User: The target is a putative minor capsid protein from Granulicatella, possibly one domain of it.

Target sequence: MKNVKQLLRLIKPTLIHTVEYQEYTDQDRNHTASYKDAVSIEHCRVDVQRTYTQNSNTESESISAVLFMFNGLTKPFVPLKEKSRVIHNGKTYRIYKIVDNYEPFTNTLFSYEVELINEA

Starting nanobody, numbered sequentially: QVQLVESGGGLVQPGGSLRLSCVASGFFSFFYDMNWFRQAPGKEREFVAGVSWIVYSAYYADSVKGRFTVSRDDAKNTVYLQMNSLKPEDTGVYYCKRSYRNHRFNLWGQGTQVTVSS

Structure prediction before any mutation:
């Protein structure tokens, strides 16, 4: 990315979402996962899997959505934790994987890509 | 509305050129791999060219190297395929595809027809 500032200006109008994030803490004695209180994450982007026909061919390994977060735009911009919950438009997802993207010239964290699966 | 719309196809003589466009709506294409595929009648879709955001470089099928160039304009949310030195074998419907890493998180356009004929 040659001009991060220009790229962020192009990205900013796409960051129209607010999600609720509940950080995973650990399983408790009843084998039930526990979570911290929800925190709103603003100025982010959720792209969802387009489901049109579904044949549910059990491609269950496919991700259901991606949450994009950008340093300097998303509030708060903090590392999220795998297994945590993300709620968007009344739908609950679980964080499957987080990808960190760094600026090529400054080694500054640029964005997170948060891969989401449906909570079973 | 999340979609990909291709344009720029047409009829051209062998040796001619065409430029295809793929306009993305409803998502920011920069963070995805954007690919061109083509399908001749009676054949399977085959990869033609693509550009990866991860390495920010282009890659091509052997059959089109040196003749086709893929590029992207992030400000316009658009990917281009410049096709030069066209051959009859390049005839087919050209599709734009969004891919996200290794996942089945794909999106296809409806395609644009390219016909290379005398």
């Amino acid at each position: 990315m040659k001009n991060v500032k220009q790229l962020l200006r192009l990205i900013k109008p796409t960051l129209i979402h607010t999600v609720e994030y509940q950080e995973y803490t650990d399983q408790d004695r009843n084998h039930t996962a526990s979570y911290k209180d929800a925190v709103s994450i603003e100025h982010c982007r959720v792209d969802v899997q387009r489901t049109y026909t579904q044949n549910s061919n059990t491609e269950s390994e496919s991700i259901s959505a991606v949450l994009f977060m950008f340093n300097g735009l998303t509030k708060p911009f903090v590392p999220l934790k795998e297994k945590s919950r993300v709620i968007h438009n009344g739908k609950t997802y679980r964080i499957y994987k987080i990808v960190d993207n760094y600026e090529p010239f400054t080694n500054t964290l640029f964005s997170y890509e948060v891969e989401l699966i449906n909570e079973a | 509305q999340v979609q990909l719309v291709e344009s720029g196809g047409g009829l051209v003589q062998p040796g001619g050129s065409l430029r295809l466009s793929c306009v993305a709506s409803g998502f920011f294409s920069f963070f995805y791999d954007m690919n061109w595929f083509r399908q001749a009648p009676g054949k399977e879709r085959e990869f033609v060219a693509g550009v990866s955001w991860i390495v920010y470089s282009a890659y091509y099928a052997d059959s089109v190297k040196g003749r086709f160039t893929v590029s992207r304009d992030d400000a316009k949310n658009t990917v281009y395929l410049q096709m030069n030195s066209l051959k009859p074998e390049d005839t087919g419907v050209y599709y734009c595809k969004r891919s996200y890493r290794n996942h089945r998180f794909n999106l296809w356009g409806q395609g644009t027809q390219v016909t290379v004929s005398s």

Reply: All structures and binding outcomes here are computed predictions, not measurements.

User: What does the first trial, Y32K in the binder's CDR1, do?

Reply: Computed binding goes down sharply, so the starting design remains the baseline. The tyrosine hydrogen-bonds to target D47 and lies against F68. Lysine might seem a good partner for aspartate, but it yields no reliable pose, suggesting that positive charge cannot replace the ring and its hydroxyl.

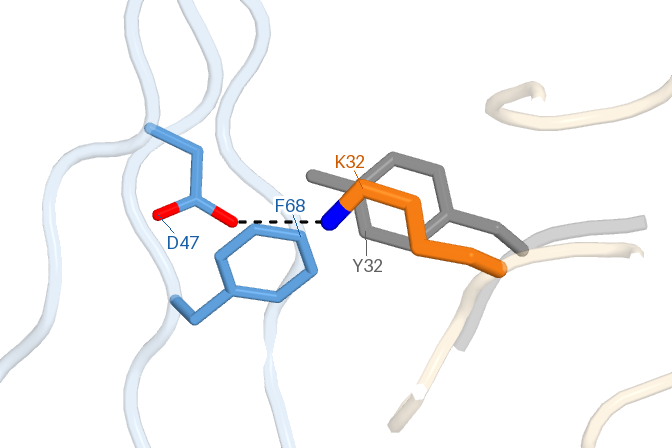
Y32K beside target D47 and F68, with the old side chain gray, the new one orange and target residues blue. Each close-up shows one of several predicted models, with close polar atoms joined by dashes; the text counts only contacts that most of the models share.

User: What about S29V+Y100G+N102S?

Reply: That is a predicted gain, and it becomes the baseline. In CDR3, glycine gives up the tyrosine's contacts with target I63, V66, E113 and E115, while S102 only grazes E115. Position 29 in CDR1 has no steady contact either way. The binder shifts, bringing its F28 against target R45 and moving its F30 from L7 to I11 and T14. Removing a bulky ring may allow a better fit, but no single swap can be credited.

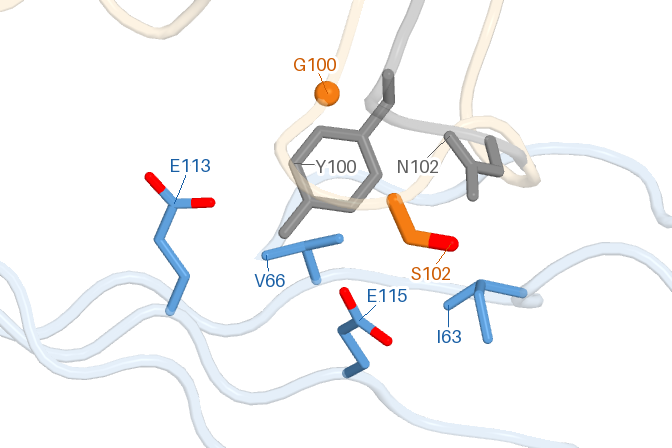
Y100G and N102S with target I63, V66, E113 and E115.

User: And S52R in CDR2?

Reply: Computed binding goes up, and R52 is carried forward. Neither serine nor arginine holds a contact with the target, so the effect is probably indirect. Binder R101 recovers a salt bridge to target E113 that the previous trial lost, and binder F105 settles against S64 and E115, although binder Y56 and R104 lose contacts.

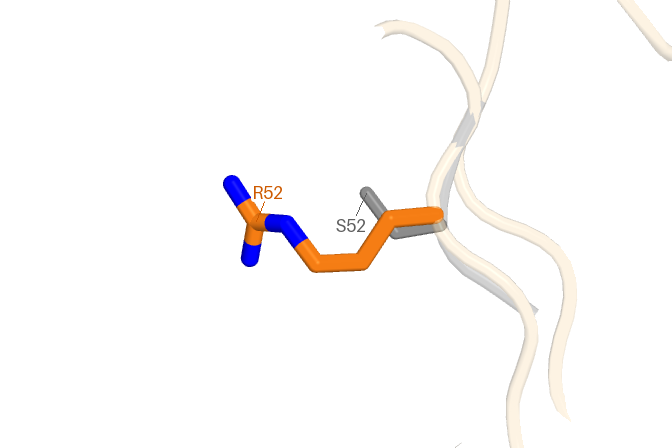
S52R, with no target residue close enough to be drawn.

User: How does F28L+R104L+N106D fare?

Reply: It brings a large predicted loss and is dropped. L28 still meets target T14 and R45, and CDR3 positions 104 and 106 only skim the target before and after. Nearby, binder F30 loses T14, F31 trades I11 for T14, and W53 loses L7. The fit against the target's helical residues may suffer, though the swaps cannot be separated here.

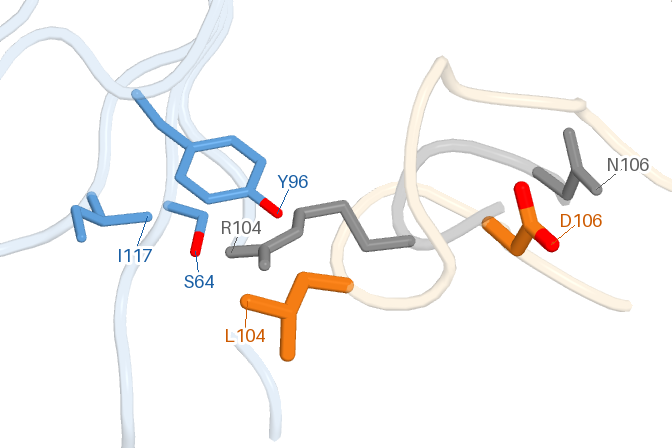
R104L and N106D with target S64, Y96 and I117.

User: What happens with S57R?

Reply: Computed binding is essentially unchanged, and the baseline keeps serine. This CDR2 position makes no lasting target contact with either side chain. Binder I54 slips off target F110 at no evident cost.

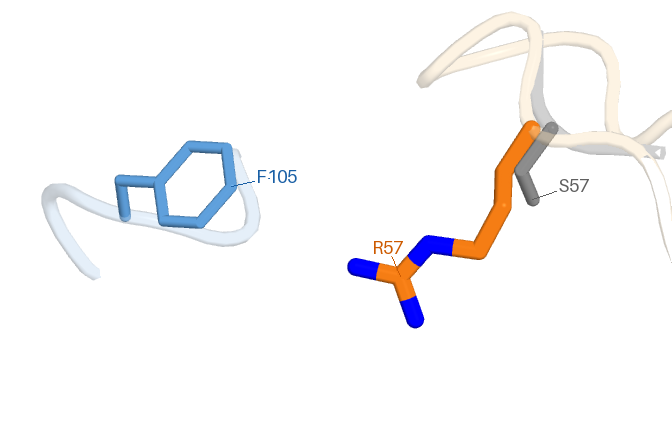
S57R near the target's F105.

User: What about F30R+I54L+Y56G?

Reply: Computed binding goes down, so none is kept. In CDR1, F30 covers target L10, I11 and T14, whereas arginine reaches only L10. In CDR2, L54 exchanges target N101 for I11 while keeping F110, and G56 loses the tyrosine's packing and backbone hydrogen bond with M1. A charged side chain plausibly suits that largely nonpolar patch poorly, but the other swaps may contribute.

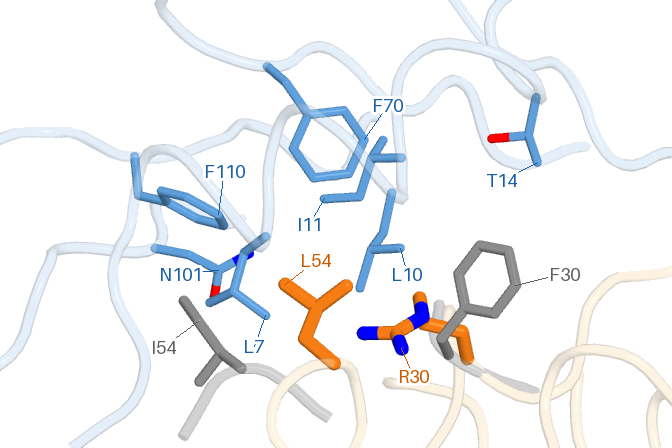
I54L and F30R with target L7, L10, I11, T14, F70, N101 and F110.

User: And A58T?

Reply: There is no appreciable predicted change, and the baseline stands. Neither residue at this CDR2 position engages the target, which probably explains why the extra bulk and hydroxyl matter little.

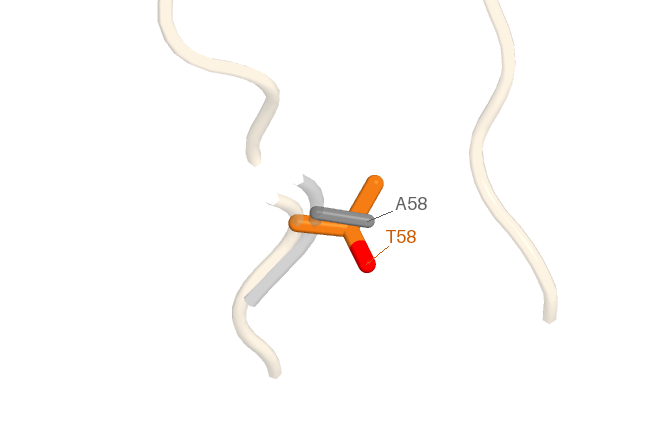
A58T, with no target residue within drawing range.

User: What does R101H do in CDR3?

Reply: It gives a predicted gain and joins the baseline. Arginine rests on target V99, hydrogen-bonds to N101 and forms a salt bridge with E113. Histidine keeps V99, packs against K97 and E113, hydrogen-bonds to E113 and adds a backbone hydrogen bond with E115. A compact polar ring seems to fit these strands better than a long charged chain. Binder R104 also comes to rest on target I117.

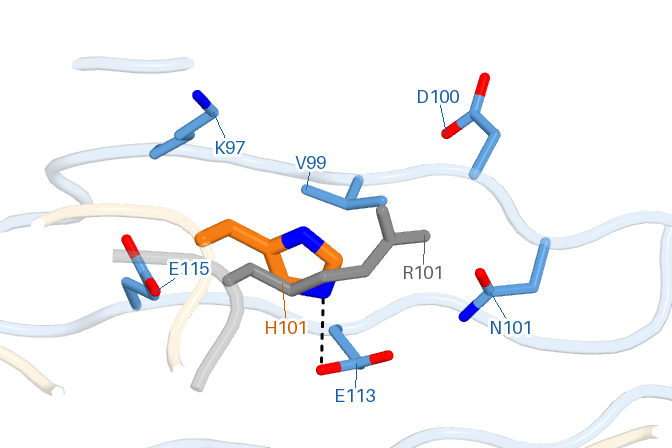
R101H with target K97, V99, D100, N101, E113 and E115.

User: How about R104L on its own?

Reply: The result is a predicted loss, so arginine stays. It lies against target I117, while leucine finds no steady partner, and binder H101 loses its packing with K97 and E113. Leucine's hydrophobicity apparently cannot make up for its shorter reach, and arginine may help position CDR3.

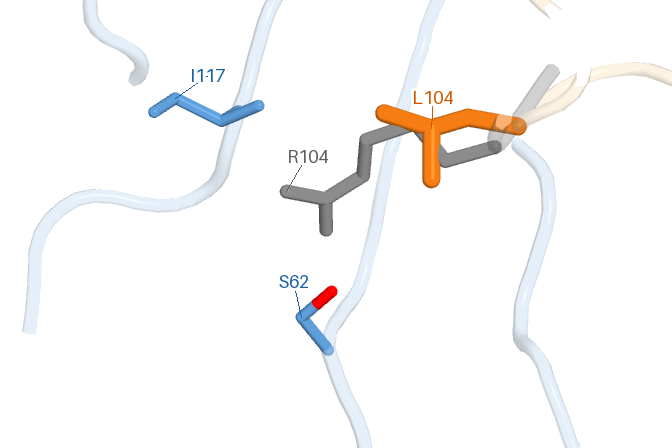
R104L with target S62 and I117.

User: What comes of F28L+Y56G+S99E?

Reply: Computed binding goes down steeply, and the set is discarded. L28 retains target T14 and R45, G56 loses the tyrosine's contact with N3, and CDR3 position 99 stays free of steady contacts. Binder F31 also loses I11, and W53 loses L7 and F70. Both trials containing F28L disturb these aromatic neighbors, which casts suspicion on it without isolating it.

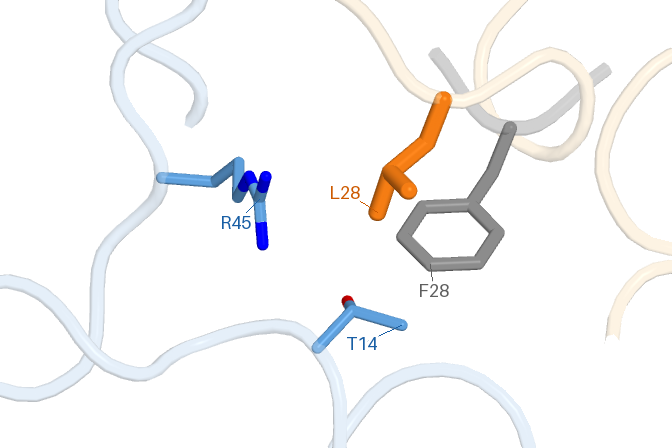
F28L with target T14 and R45.

User: What about Y32I?

Reply: This is a large predicted loss, and tyrosine stays. Isoleucine still touches target F68 but cannot hydrogen-bond to D47, and binder W53 and D74 lose L7 and L10. Taken with the lysine trial, this suggests the site needs both a broad nonpolar face and a hydrogen-bonding tip.

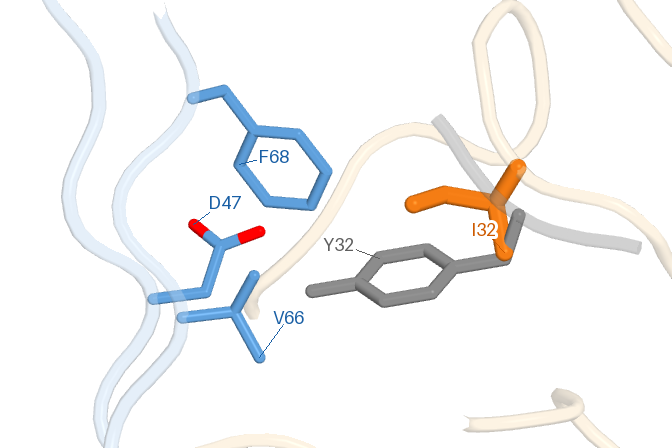
Y32I with target D47, V66 and F68.

User: And F27V in CDR1?

Reply: Computed binding goes down a long way, so the baseline holds. F27 only brushes target D47, and valine has no steady contact, a difference too small to explain the outcome. Binder F31 loses T14 and H101 loses K97, while R98 gains a salt bridge to D47. The ring may support the shape of the binder's own loop.

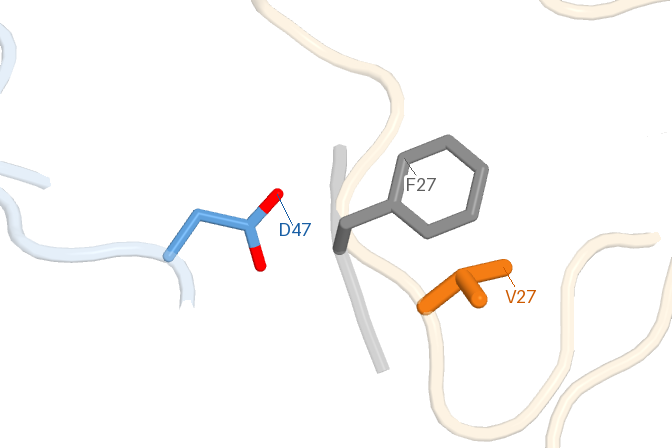
F27V beside target D47.

User: What does I54D+G100R+H101R do?

Reply: It produces a large predicted loss and is not kept. D54 loses the isoleucine's contact with target N101. R100 and R101 both form salt bridges with E113, but the histidine's K97 packing and E115 backbone bond disappear. The pose moves, taking binder F30 off L10 and T14, and Y32 off F68. Added charge pairing seems unable to offset the lost packing, though each swap's share is unknown.

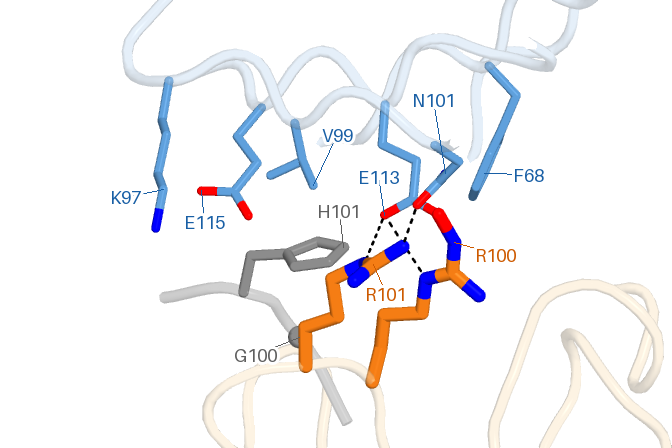
H101R and G100R with target F68, K97, V99, N101, E113 and E115.

User: How does V55G in CDR2 fare?

Reply: Computed binding goes down, and valine remains. It sits against target P104, whereas glycine makes only glancing contact with M1 and P104. Farther away, binder H101 loses packing with K97 and E113. Removing the side chain may loosen CDR2 and alter how the binder sits.

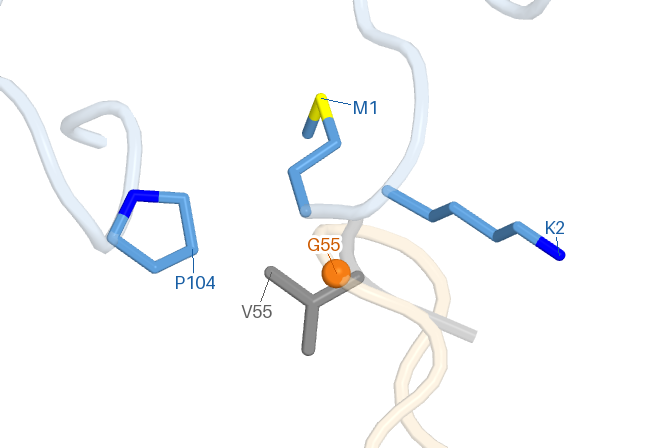
V55G with target M1, K2 and P104.

User: And V55T?

Reply: Computed binding holds about level, and the baseline keeps valine. Threonine also just skims target M1 and P104, so reduced P104 packing alone cannot explain the glycine result. The branched shape shared by valine and threonine may be what counts.

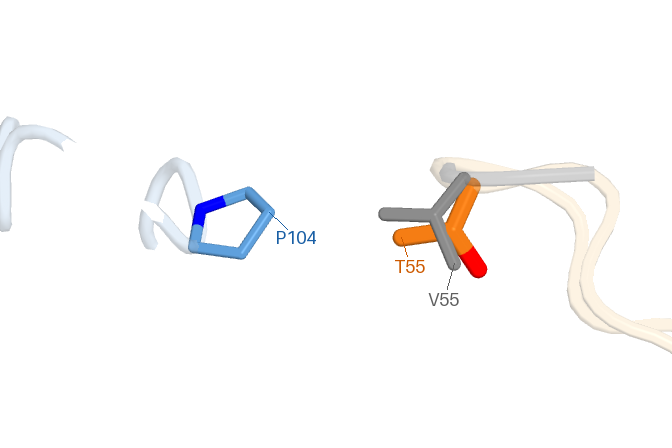
V55T beside target P104.

User: What about F28I?

Reply: The predicted loss is large, so phenylalanine stays. Isoleucine keeps target T14 but loses R45, while binder F30, W53 and D74 lose T14, L7 and L10, respectively. This trial isolates position 28. Since leucine kept both partners yet also appeared in large predicted losses, the flat ring probably matters beyond simple contact, perhaps by stacking against arginine and organizing its neighbors.

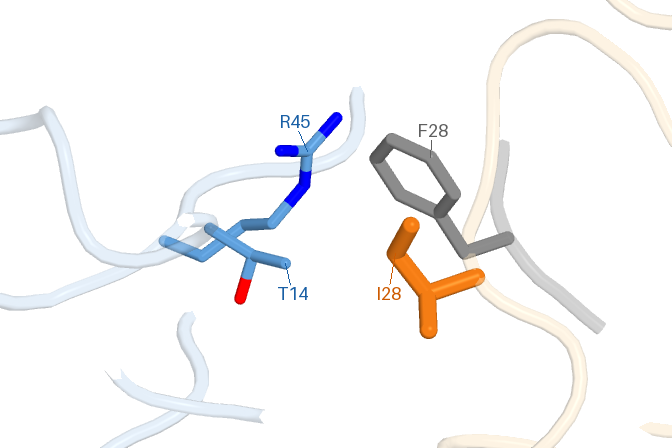
F28I with target T14 and R45.

User: What happens with R98Q in CDR3?

Reply: Computed binding goes down, and the swap is dropped. Arginine hydrogen-bonds to target Q49, but the shorter, neutral glutamine holds no contact. The binder repositions, and its H101 loses K97 and moves its backbone bond from E115 to E113. A new salt bridge from binder R104 to E115 does not compensate, suggesting that R98 helps set the pose.

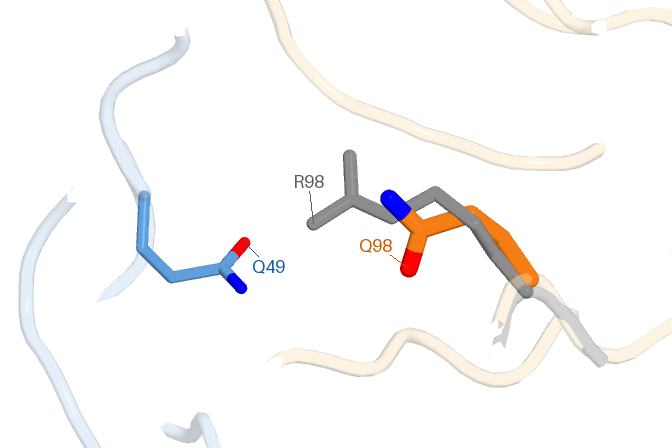
R98Q beside target Q49.

User: And F28K+R98L+F105W?

Reply: That causes a large predicted loss, with no reliable pose to inspect, so the baseline stands. Lysine replaces the ring on target T14 and R45, and leucine cannot make the arginine's hydrogen bond to Q49. Tryptophan enlarges a CDR3 ring nestled among target S64, V66, Y96 and E115. Positions 28 and 98 have each proved sensitive alone, so the tryptophan cannot be judged separately.

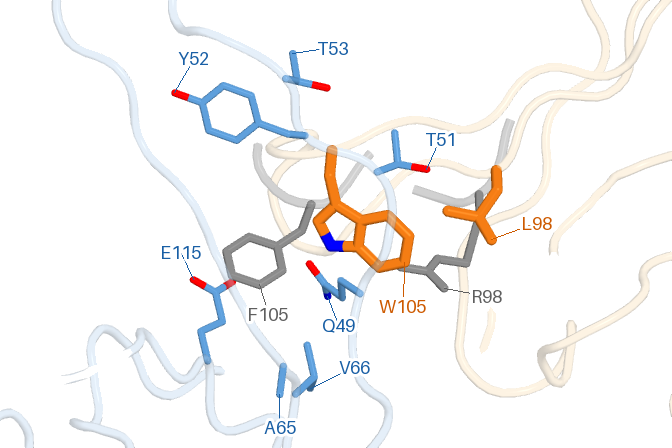
F105W and R98L with target Q49, T51, Y52, T53, A65, V66 and E115.

User: Which design is best overall?

Reply: The one carrying S29V+S52R+Y100G+R101H+N102S, which shows a large predicted gain over the start and a confidently modelled interface.

Final sequence: QVQLVESGGGLVQPGGSLRLSCVASGFFVFFYDMNWFRQAPGKEREFVAGVRWIVYSAYYADSVKGRFTVSRDDAKNTVYLQMNSLKPEDTGVYYCKRSGHSHRFNLWGQGTQVTVSS

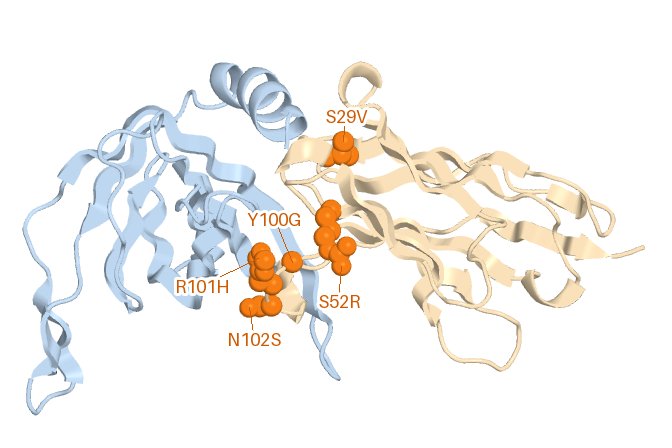
The whole final complex, with the target pale blue, the binder pale orange and side chains that differ from the start as orange spheres.

User: What does this target want from a binder?

Reply: The predictions favor an aromatic CDR1: F28 against target T14 and R45, F30 and F31 over the patch around I11, and Y32 pairing with D47 while resting on F68. F27 matters too, probably as internal support. In CDR2, W53 covers target L7, F70 and F110, though it is never swapped. Position 55 accepts a small branched side chain, and R52 helps without a steady target contact.

In CDR3, they favor R98 reaching target Q49, H101 fitting among K97, V99 and E113, and R104 on I117. Binder S102 hydrogen-bonds to target E115, and binder F105 lies against V66 and Y96. G100 and S102 arrive together with V29, so their individual value is uncertain.

The predictions argue against replacing the rings at binder positions 27, 28 and 32 with aliphatic side chains, putting glycine at 55, shortening the arginines at 98 and 104, or adding salt bridges at the expense of packing. Positions 57 and 58 tolerate the swaps tried but offer no predicted gain.